# An antibody Fv against a DUF2190 family protein

The starting design is an antibody Fv that sits on its target, a DUF2190 family protein, using both chains. Every structure and every effect on binding here is a computational judgment, not a measurement.

Target sequence: MPINNQTYNPLMTLTVVAGEALPANRFVDYSGNLCSAAKAALGATEIAWNNGDTASIITLGIAIVETADDFYKGDVVCTGANGKAANQSGSDPVVGRALDDASSGNYLRVLLTH

Starting design: VH: QVQLQESGPGLVAPSQSLSITCTVSGFSLTRSNVNWVRQPPGKGLEWLGMIRMRGGTVYNSALKSRLSISKDNSKSQVFLKMNSLHTDDTARYYCARIDKGLMGYWGQGTTLTVSS VL: DIVLTQSPASLSASVGETVTITCRASGNINKELAWYQQKQGKSPQLLVYYAYLLADGVPSRFSGSGSGTQYSLKINSLQPEDFGSYYCQHYYNNSWTFGGGTKLEIK

Structure prediction before any mutation:
Amino acid sequence: MPINNQTYNPLMTLTVVAGEALPANRFVDYSGNLCSAAKAALGATEIAWNNGDTASIITLGIAIVETADDFYKGDVVCTGANGKAANQSGSDPVVGRALDDASSGNYLRVLLTH
Amino acid sequence: QVQLQESGPGLVAPSQSLSITCTVSGFSLTRSNVNWVRQPPGKGLEWLGMIRMRGGTVYNSALKSRLSISKDNSKSQVFLKMNSLHTDDTARYYCARIDKGLMGYWGQGTTLTVSS
Amino acid sequence: DIVLTQSPASLSASVGETVTITCRASGNINKELAWYQQKQGKSPQLLVYYAYLLADGVPSRFSGSGSGTQYSLKINSLQPEDFGSYYCQHYYNNSWTFGGGTKLEIK
């Protein structure tokens, strides 16, 4: 859901063969699987994909990702359970920064970083 | 080094109120959500509710009218209050840290017996 | 609301055996399912999340599987320390629900 008409902008997408069914708005790993918690992500899905689909993954820009944790605007974003957005613990690989305050079980605009 | 520890009254009469405290260390209540879960003797686990890092609460709908969860971030304490106790509320009560959407860290639990 | 039905309710097995515990959801939970171990007198400990991913420090003799409405936990080469209760739990759609549990007794 847009917030105050700010731009949602997936600047680059890459394709990967989905290694399993991928829900919308989730982080995906470099093998085309739903990203594990605290792991590096290739990017995020915009829509759902079936196993074996040639999935389009947002790798650069702003993506919307389902939340596993609560966030303050500007928080570091890492991967959580089921490819959801999570807070960083220790040296978890960073995926981006939160552009919104968000509660868990909701959606967050993530500024993806590489 | 994440730790949670529950403390409560142990024994309470029916119709009275319960107050259980979860004291946490190794993480900040301003950065994590916390669940409350109970387990009646010899039975399974039942989720009671959650308090969010920002202070909002979510409750099990079956118990919502009798539950109140609050916290004091500066004291690293989460509070569970339950009114109008029944003998069916006899259980071991746990708090658990939600991390990355998962309950990976639990307290040891504290036993509440509701008996006259 | 999605209900979890866990079976069997209790199970006896010898050290070295392989056991399987099942968890059926009343609706699709999209692999948003965890398994917990609870030893007598102790708090639950997370074993598995996303139906098949092992939590940190969990021995590889544990494995989870399933999708949609059907899930299972398998324990290969059962050890004495595996004695206790096992619970499935879904976290689908901002909800937290446990199965009824399986008590595993070692002969």
């Amino acid at each position: 859901m847009p917030i105050n008409n700010q731009t949602y902008n997936p600047l680059m997408t890459l394709t990967v063969v989905a290694g399993e069914a991928l829900p919308a708005n989730r982080f995906v790993d470099y093998s085309g699987n739903l990203c594990s918690a605290a792991k590096a992500a290739l990017g995020a899905t915009e829509i759902a994909w079936n196993n074996g689909d040639t999935a389009s993954i947002i790798t650069l820009g702003i993506a919307i990702v389902e939340t596993a944790d609560d966030f303050y605007k500007g928080d570091v974003v890492c991967t959580g359970a089921n490819g959801k957005a999570a807070n960083q613990s220790g040296s978890d690989p960073v995926v981006g920064r939160a552009l919104d305050d968000a509660s868990s079980g909701n959606y967050l605009r993530v500024l993806l970083t590489h | 080094q994440v730790q949670l520890q529950e403390s409560g009254p142990g024994l309470v009469a029916p119709s009275q109120s319960l107050s259980i405290t979860c004291t946490v260390s190794g993480f900040s209540l301003t950065r994590s959500n916390v669940n409350w879960v109970r387990q009646p003797p010899g039975k399974g686990l039942e989720w009671l509710g959650m308090i969010r890092m920002r202070g909002g609460t979510v409750y099990n709908s079956a118990l919502k009218s009798r539950l109140s969860i609050s916290k004091d971030n500066s004291k690293s304490q989460v509070f569970l209050k339950m009114n109008s106790l029944h003998t069916d509320d006899t259980a071991r009560y746990y708090c658990a840290r939600i991390d990355k959407g998962l309950m990976g860290y639990w307290g040891q639990g504290t036993t509440l017996t509701v008996s006259s | 609301d999605i209900v979890l039905t866990q079976s069997p309710a209790s199970l006896s097995a010898s050290v070295g055996e392989t056991v399987t515990i099942t968890c059926r959801a009343s609706g699709n939970i999209n692999k948003e399912l965890a398994w917990y171990q609870q030893k007598q007198g102790k708090s639950p400990q997370l074993l598995v999340y996303y139906a098949y991913l092992l939590a940190d420090g969990v021995p590889s003799r544990f494995s989870g599987s399933g999708s949609g409405t059907q899930y299972s936990l398998k324990i290969n080469s059962l050890q004495p320390e595996d004695f206790g209760s096992y619970y499935c739990q879904h976290y689908y759609n901002n909800s937290w629900t446990f199965g009824g549990g399986t008590k595993l007794e070692i002969k």

Numbering runs sequentially along each chain. Heavy-chain Arg31, Arg52, Arg54 and Lys100 pair with target Asp75, Asp70, Asp101 and Asp92, respectively. Light-chain tyrosines gather around target Ala81 and Asn82, while light-chain Glu32 faces a basic patch. Each design is compared with the baseline, the best design so far.

## The light-chain contacts

Q: Does arginine in place of light-chain Tyr52 hurt binding?

A: No, it is predicted to help, and it joins the baseline. Tyrosine only grazes target Glu20, whereas arginine forms a salt bridge with it, the likely source of the gain. Hydrogen bonds also appear from light-chain Lys31 to target Asn82 and light-chain Tyr49 to target Ala37.

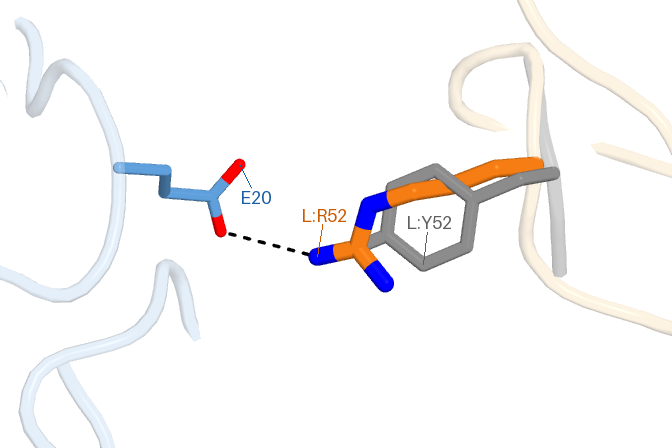
Arginine (orange) in place of light-chain Tyr52 (gray), with target Glu20 (blue). These views use one predicted model apiece and draw its polar contacts as dashes; the discussion ignores those that don't recur across predictions.

Q: Can glutamine in place of light-chain Glu32 beat the baseline?

A: No, predicted binding falls far short. Glutamate forms salt bridges with target Arg26 and Lys84, and with glutamine the Fv finds no reliable placement. The side chains are similar in size, so the charge probably matters, despite nearby target Glu66.

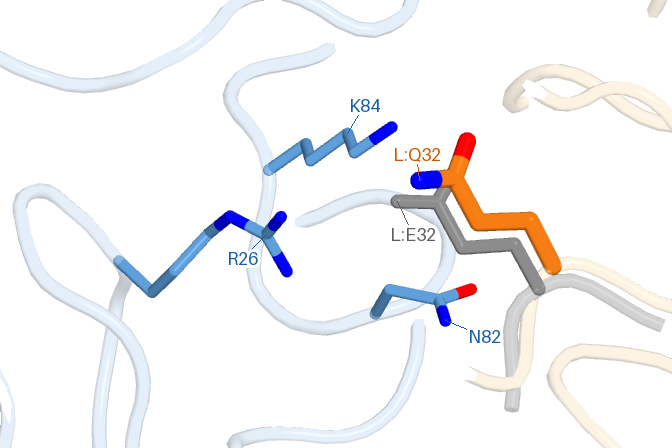
Glutamine in place of light-chain Glu32, overlaid on the earlier pose, with target Arg26, Asn82 and Lys84.

Q: Does isoleucine in place of light-chain Tyr50 improve or spoil binding?

A: It badly spoils predicted binding. Tyrosine hydrogen-bonds to target Glu20 and rests against Glu20, Leu34 and Asn82. Isoleucine lacks both ring and hydroxyl, which may be why the docking becomes uncertain.

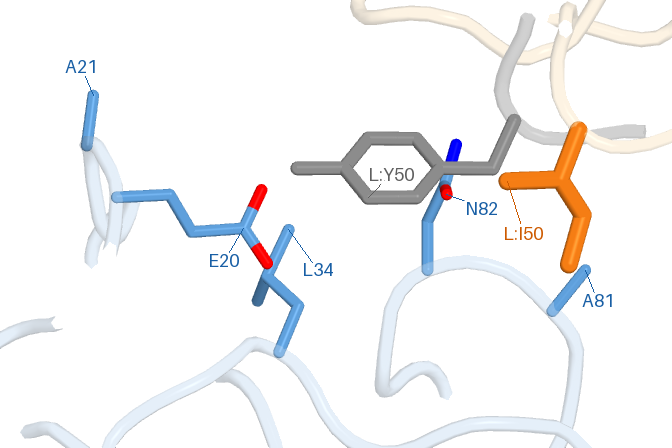
Isoleucine in place of light-chain Tyr50, with target Glu20, Leu34 and Asn82.

## The third loop of each chain

Q: Does leucine in place of heavy-chain Lys100 compromise binding?

A: Yes, severely, by prediction. Lysine lies along target Ala38, Gly80 and Ala86, hydrogen-bonds to the Asn87 backbone and pairs with Asp92. Leucine yields no dependable pose, suggesting that a purely hydrophobic side chain is not enough here.

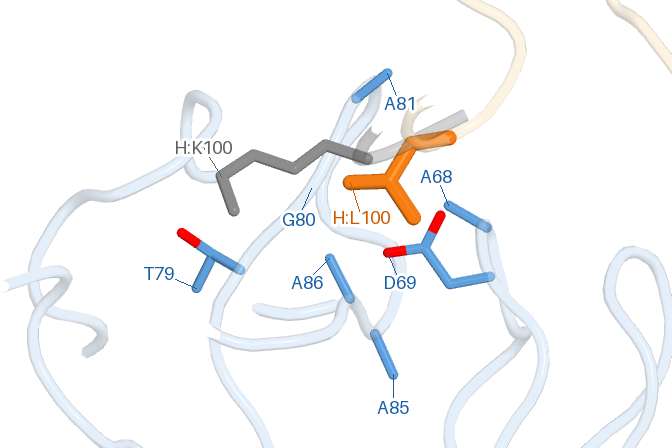
Leucine in place of heavy-chain Lys100, overlaid on the earlier pose, with target Gly80, Ala81 and Ala86.

Q: Before histidine in place of heavy-chain Lys100 goes on the order sheet, does it hurt?

A: No, it helps modelled binding and is carried forward. Histidine keeps the packing and the backbone hydrogen bond with target Ala81, adds contact with Ala37, and meets Asp92 through a hydrogen bond instead of a salt bridge. A compact polar ring seems to suit this site.

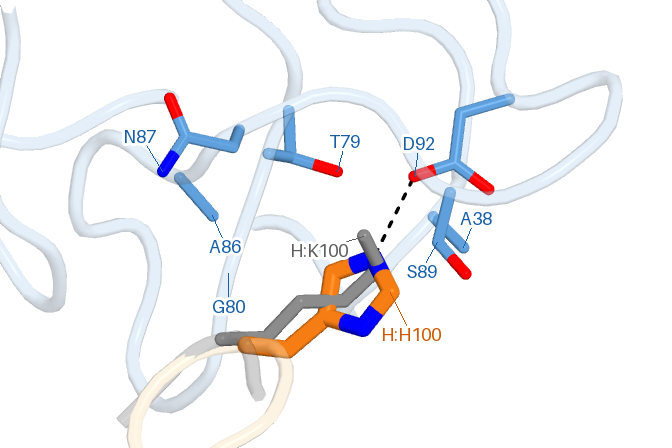
Histidine in place of heavy-chain Lys100, with target Ala38, Gly80, Ala86 and Asp92.

Q: Can a design with threonine in place of light-chain Asn94 out-bind the baseline?

A: No, it is predicted to fall short. Both residues sit against target Gly105, so the contacts do not explain the loss.

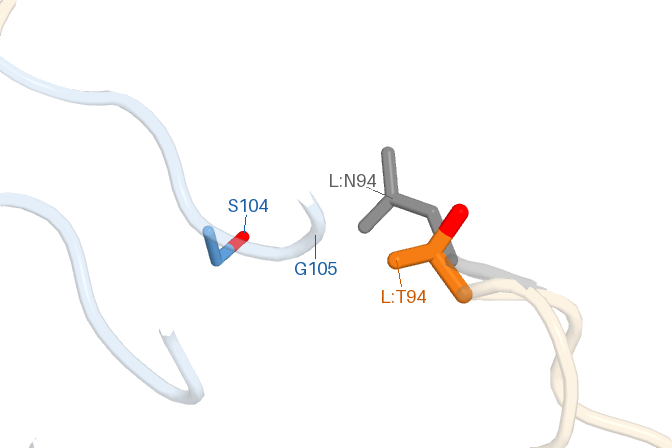
Threonine in place of light-chain Asn94, with target Ser104 and Gly105.

## Around target Asp69 and Ala81

Q: Does arginine in place of heavy-chain Asn33 tend to improve or spoil binding?

A: It spoils computed binding by a wide margin. Asparagine's hydrogen bond to target Asp70 gives way to a salt bridge with Asp69 and hydrogen bonds to Ser104 and the Ala68 backbone. Heavy-chain Met53 loses touch with target Phe71, but these contacts hardly explain so large a drop.

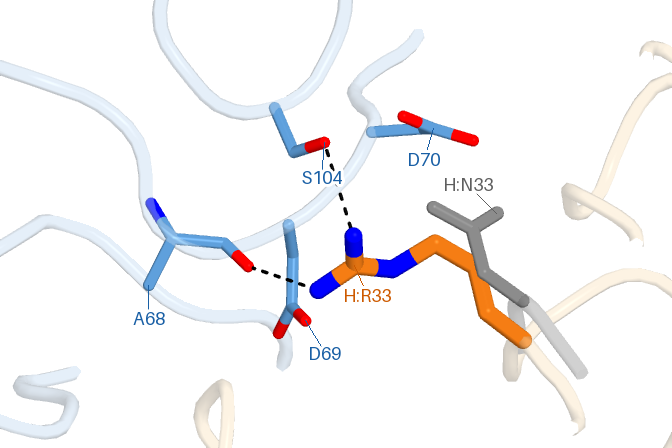
Arginine in place of heavy-chain Asn33, with target Ala68, Asp69, Asp70 and Ser104.

Q: Does glutamine in place of heavy-chain Leu102 compromise binding?

A: Yes, the predicted loss is large. Leucine covers target Ala81, and with glutamine no convincing complex emerges. A polar amide is probably a poor partner for alanine's methyl group.

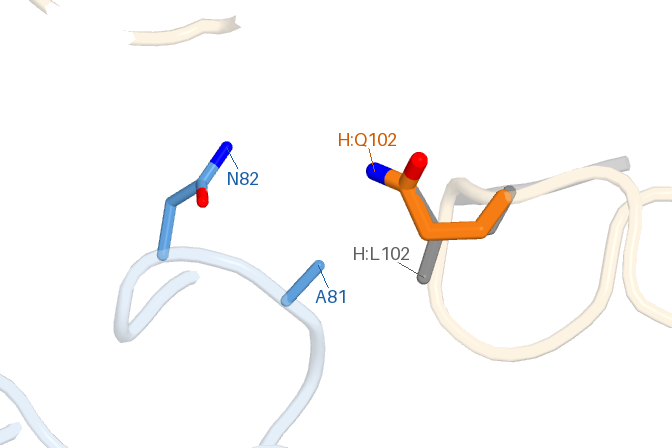
Glutamine in place of heavy-chain Leu102, with target Ala81 and Asn82.

Q: Does it hurt to combine isoleucine in place of heavy-chain Thr30, valine in place of heavy-chain Ile98 and isoleucine in place of light-chain Tyr49?

A: Yes, expected binding suffers greatly. Both heavy-chain positions only brush the target, before and after, while light-chain Ile49 gives up tyrosine's packing against target Ala37 and Ala81. Heavy-chain contacts with target Ala38, Phe71 and Asn87 also disappear. Losing the tyrosine is a plausible cause, but no mutation is isolated.

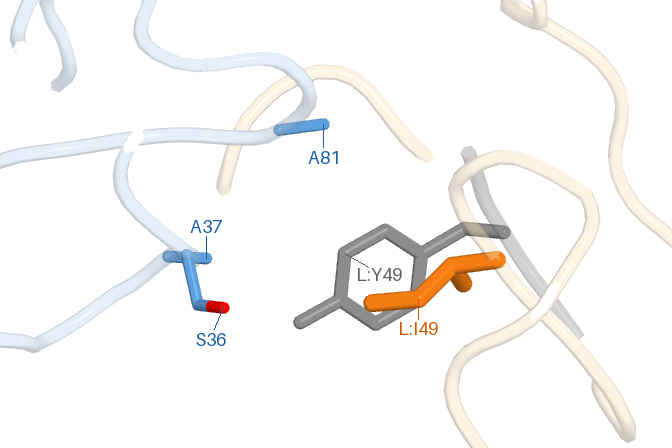
Isoleucine in place of light-chain Tyr49, with target Ser36, Ala37 and Ala81.

Q: Can arginine in place of heavy-chain Asn33, valine in place of light-chain Tyr91 and histidine in place of light-chain Tyr92 together beat the baseline?

A: Yes, predicted binding improves, and all three are kept. Heavy-chain Arg33 again reaches target Ala68, Asp69 and Ser104, and now also leans on Asp70. Light-chain Val91 gives up tyrosine's hold on target Asn82, and position 92 has no lasting contact either way. Meanwhile, light-chain Glu32 settles against target Asn82, and light-chain Asn94 hydrogen-bonds to target Ser104.

Since this arginine fares badly alone, one or both light-chain mutations appear to change its setting, perhaps by letting the loops sit differently.

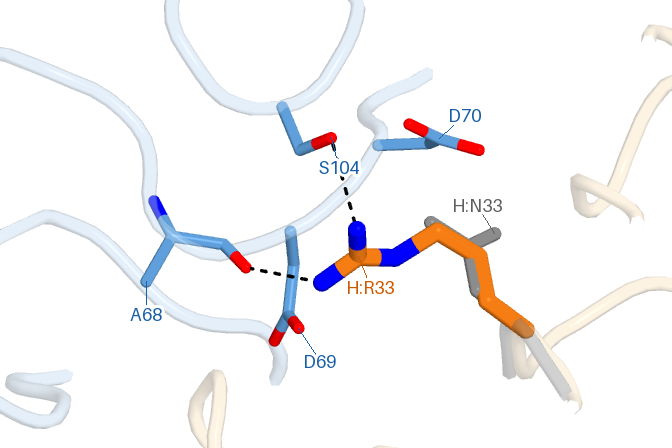
Arginine in place of heavy-chain Asn33 in the combined design, with target Ala68, Asp69, Asp70 and Ser104.

## Beside target Tyr72

Q: Does serine in place of heavy-chain Arg54 improve or spoil binding?

A: It improves computed binding and enters the baseline. Arginine pairs with target Asp101, hydrogen-bonds to the Phe71 backbone and lies against Tyr72, whereas serine merely skims Tyr72. The lost contacts offer no explanation for the gain.

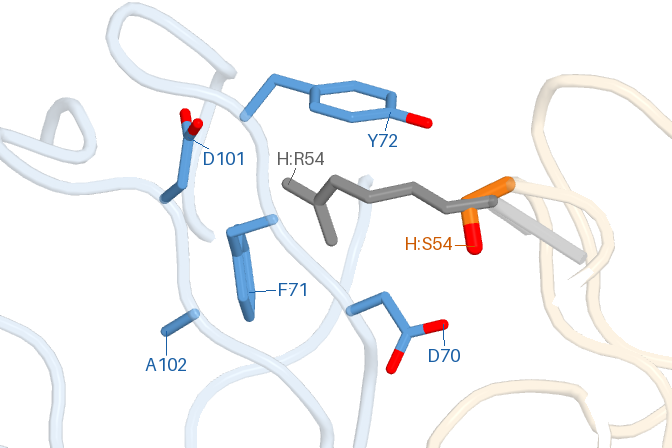
Serine in place of heavy-chain Arg54, with target Phe71, Tyr72 and Asp101.

Q: Does isoleucine in place of heavy-chain Ser54 compromise binding?

A: Yes, it is predicted to. Isoleucine makes fuller contact with target Tyr72, yet serine outperforms both it and arginine. This position may simply prefer a small polar residue.

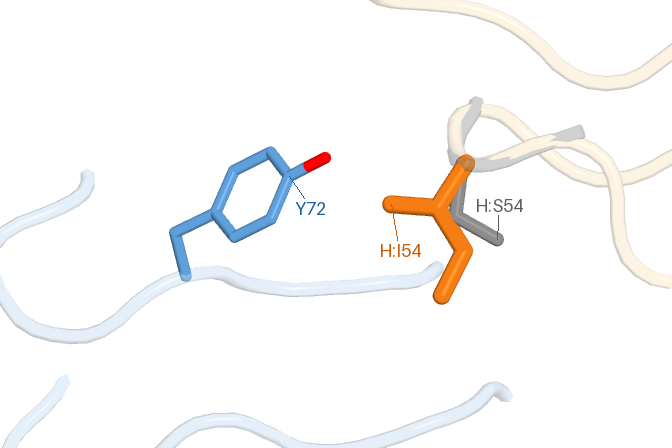
Isoleucine in place of heavy-chain Ser54, with target Tyr72.

## The target's alanine patch

Q: Would arginine in place of light-chain Tyr49 hurt binding?

A: Yes, modelled binding drops sharply. This framework tyrosine rests on target Ala37 and Ala81 and hydrogen-bonds to the Ala37 backbone, while arginine finds no stable partner. The pose shifts, and although some new hydrogen bonds form, heavy-chain His100 loses contacts with target Ala37, Gly80 and Ala81. The tyrosine ring probably helps seat the Fv.

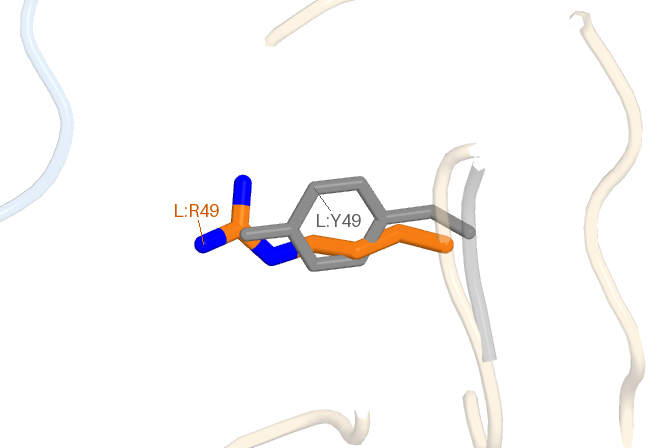
Arginine in place of light-chain Tyr49, with the earlier binder overlaid on the new pose.

Q: Can tryptophan in place of heavy-chain His100 outdo the baseline?

A: No, its predicted binding is far weaker. Tryptophan still packs against target Ala37, Gly80 and Ala86, but loses the hydrogen bonds with Ala81 and Asp92. Taken with lysine, leucine and histidine, this suggests the site needs a side chain that both fits and engages Asp92.

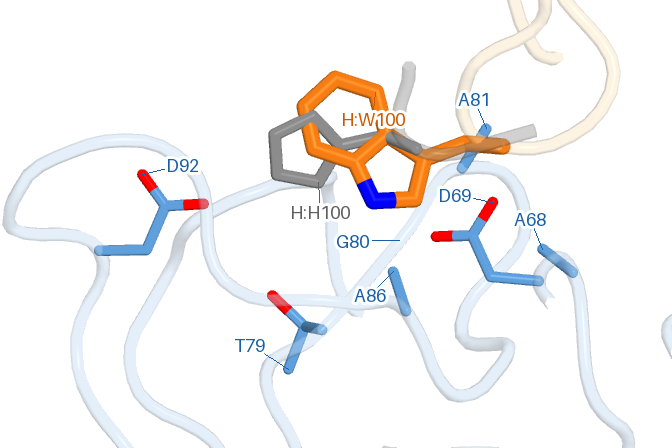
Tryptophan in place of heavy-chain His100, with target Gly80, Ala81, Ala86 and Asp92.

Q: Does aspartate in place of heavy-chain Leu102 strengthen or weaken binding?

A: It is expected to weaken it greatly. Without leucine against target Ala81, the Fv cannot be placed with confidence. As with glutamine, the likely problem is a polar group at a nonpolar contact.

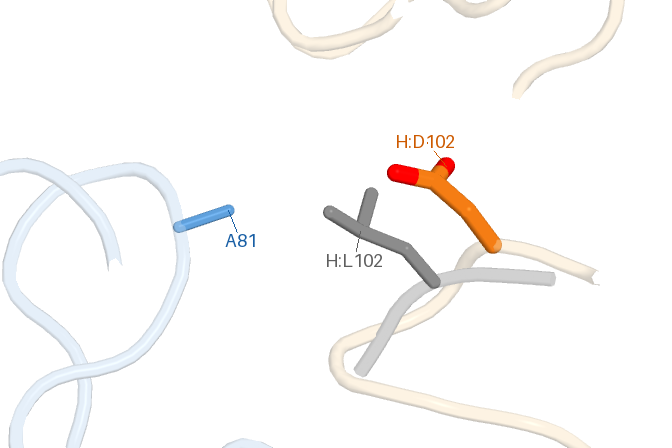
Aspartate in place of heavy-chain Leu102, with target Ala81.

## Target Asp70, Asp75 and Ser104

Q: Do leucine in place of heavy-chain Arg31, leucine in place of light-chain Tyr49 and phenylalanine in place of light-chain Asn94 together compromise binding?

A: Yes, predicted binding is far worse. In the baseline, the arginine bonds with target Asp75 and Asn87, the tyrosine with Ala37 and the asparagine with Ser104. The hydrophobic replacements cannot supply those side-chain bonds, and no trustworthy pose results. Each mutation's share of the loss is unknown.

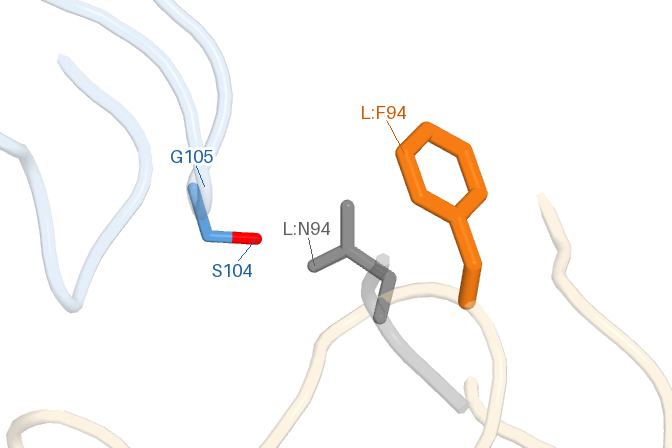
Phenylalanine in place of light-chain Asn94, overlaid on the earlier pose, with target Ser104 and Gly105.

Q: Does serine in place of heavy-chain Arg52 hurt binding?

A: Yes, computed binding suffers heavily. Arginine forms a salt bridge with target Asp70 and a hydrogen bond with Ser104, while serine scarcely reaches Asp70. Length and positive charge probably matter here.

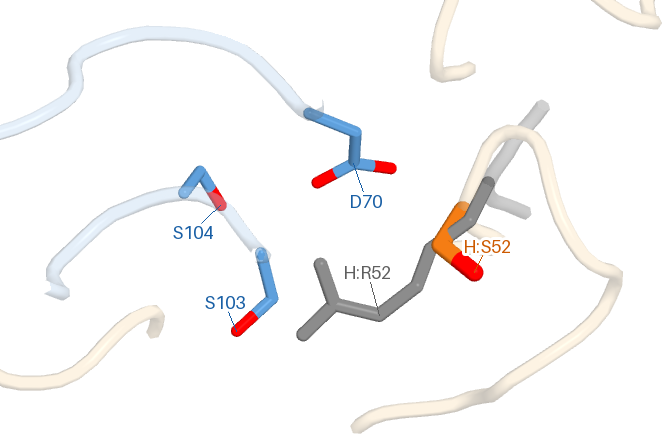
Serine in place of heavy-chain Arg52, with target Asp70, Ser103 and Ser104.

## The whole interface

The best design carries heavy-chain Arg33, Ser54 and His100 with light-chain Arg52, Val91 and His92. It is predicted to bind far better than the start, and its interface is modelled with confidence.

Final design: VH: QVQLQESGPGLVAPSQSLSITCTVSGFSLTRSRVNWVRQPPGKGLEWLGMIRMSGGTVYNSALKSRLSISKDNSKSQVFLKMNSLHTDDTARYYCARIDHGLMGYWGQGTTLTVSS VL: DIVLTQSPASLSASVGETVTITCRASGNINKELAWYQQKQGKSPQLLVYYARLLADGVPSRFSGSGSGTQYSLKINSLQPEDFGSYYCQHVHNNSWTFGGGTKLEIK

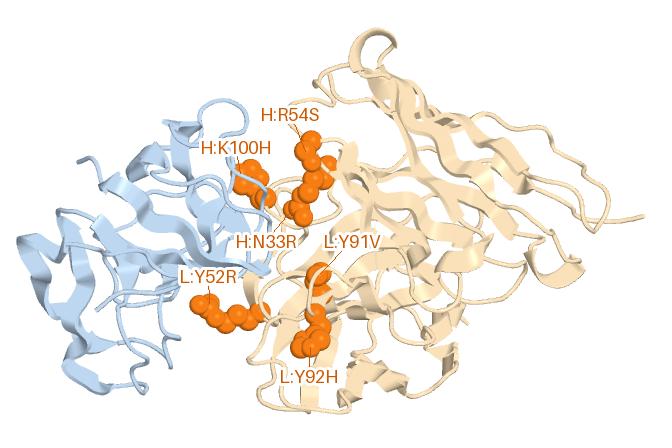
The final complex, with the target pale blue, the binder pale orange and the side chains that differ from the start as orange spheres.

Around target Ala37 and Ala81, the predictions favor close packing: a hydrophobic leucine at heavy-chain 102, tyrosines at light-chain 49 and 50, and a histidine at heavy-chain 100 that also hydrogen-bonds to target Asp92.

Elsewhere they favor matched charges. Heavy-chain Arg31 and Arg52 meet target Asp75 and Asp70, light-chain Arg52 meets target Glu20, and light-chain Glu32 meets target Arg26 and Lys84. Heavy-chain Arg33, facing target Asp69, is favored only alongside the mutations at light-chain 91 and 92. Small polar residues do best at heavy-chain 54 (serine) and light-chain 94 (asparagine).

The predictions argue against polar residues at heavy-chain 102, leucine or tryptophan at heavy-chain 100, losing the rings at light-chain 49 and 50, and neutralizing light-chain Glu32 or heavy-chain Arg52. They also caution against chasing contacts alone, since a new salt bridge does not always make a better design.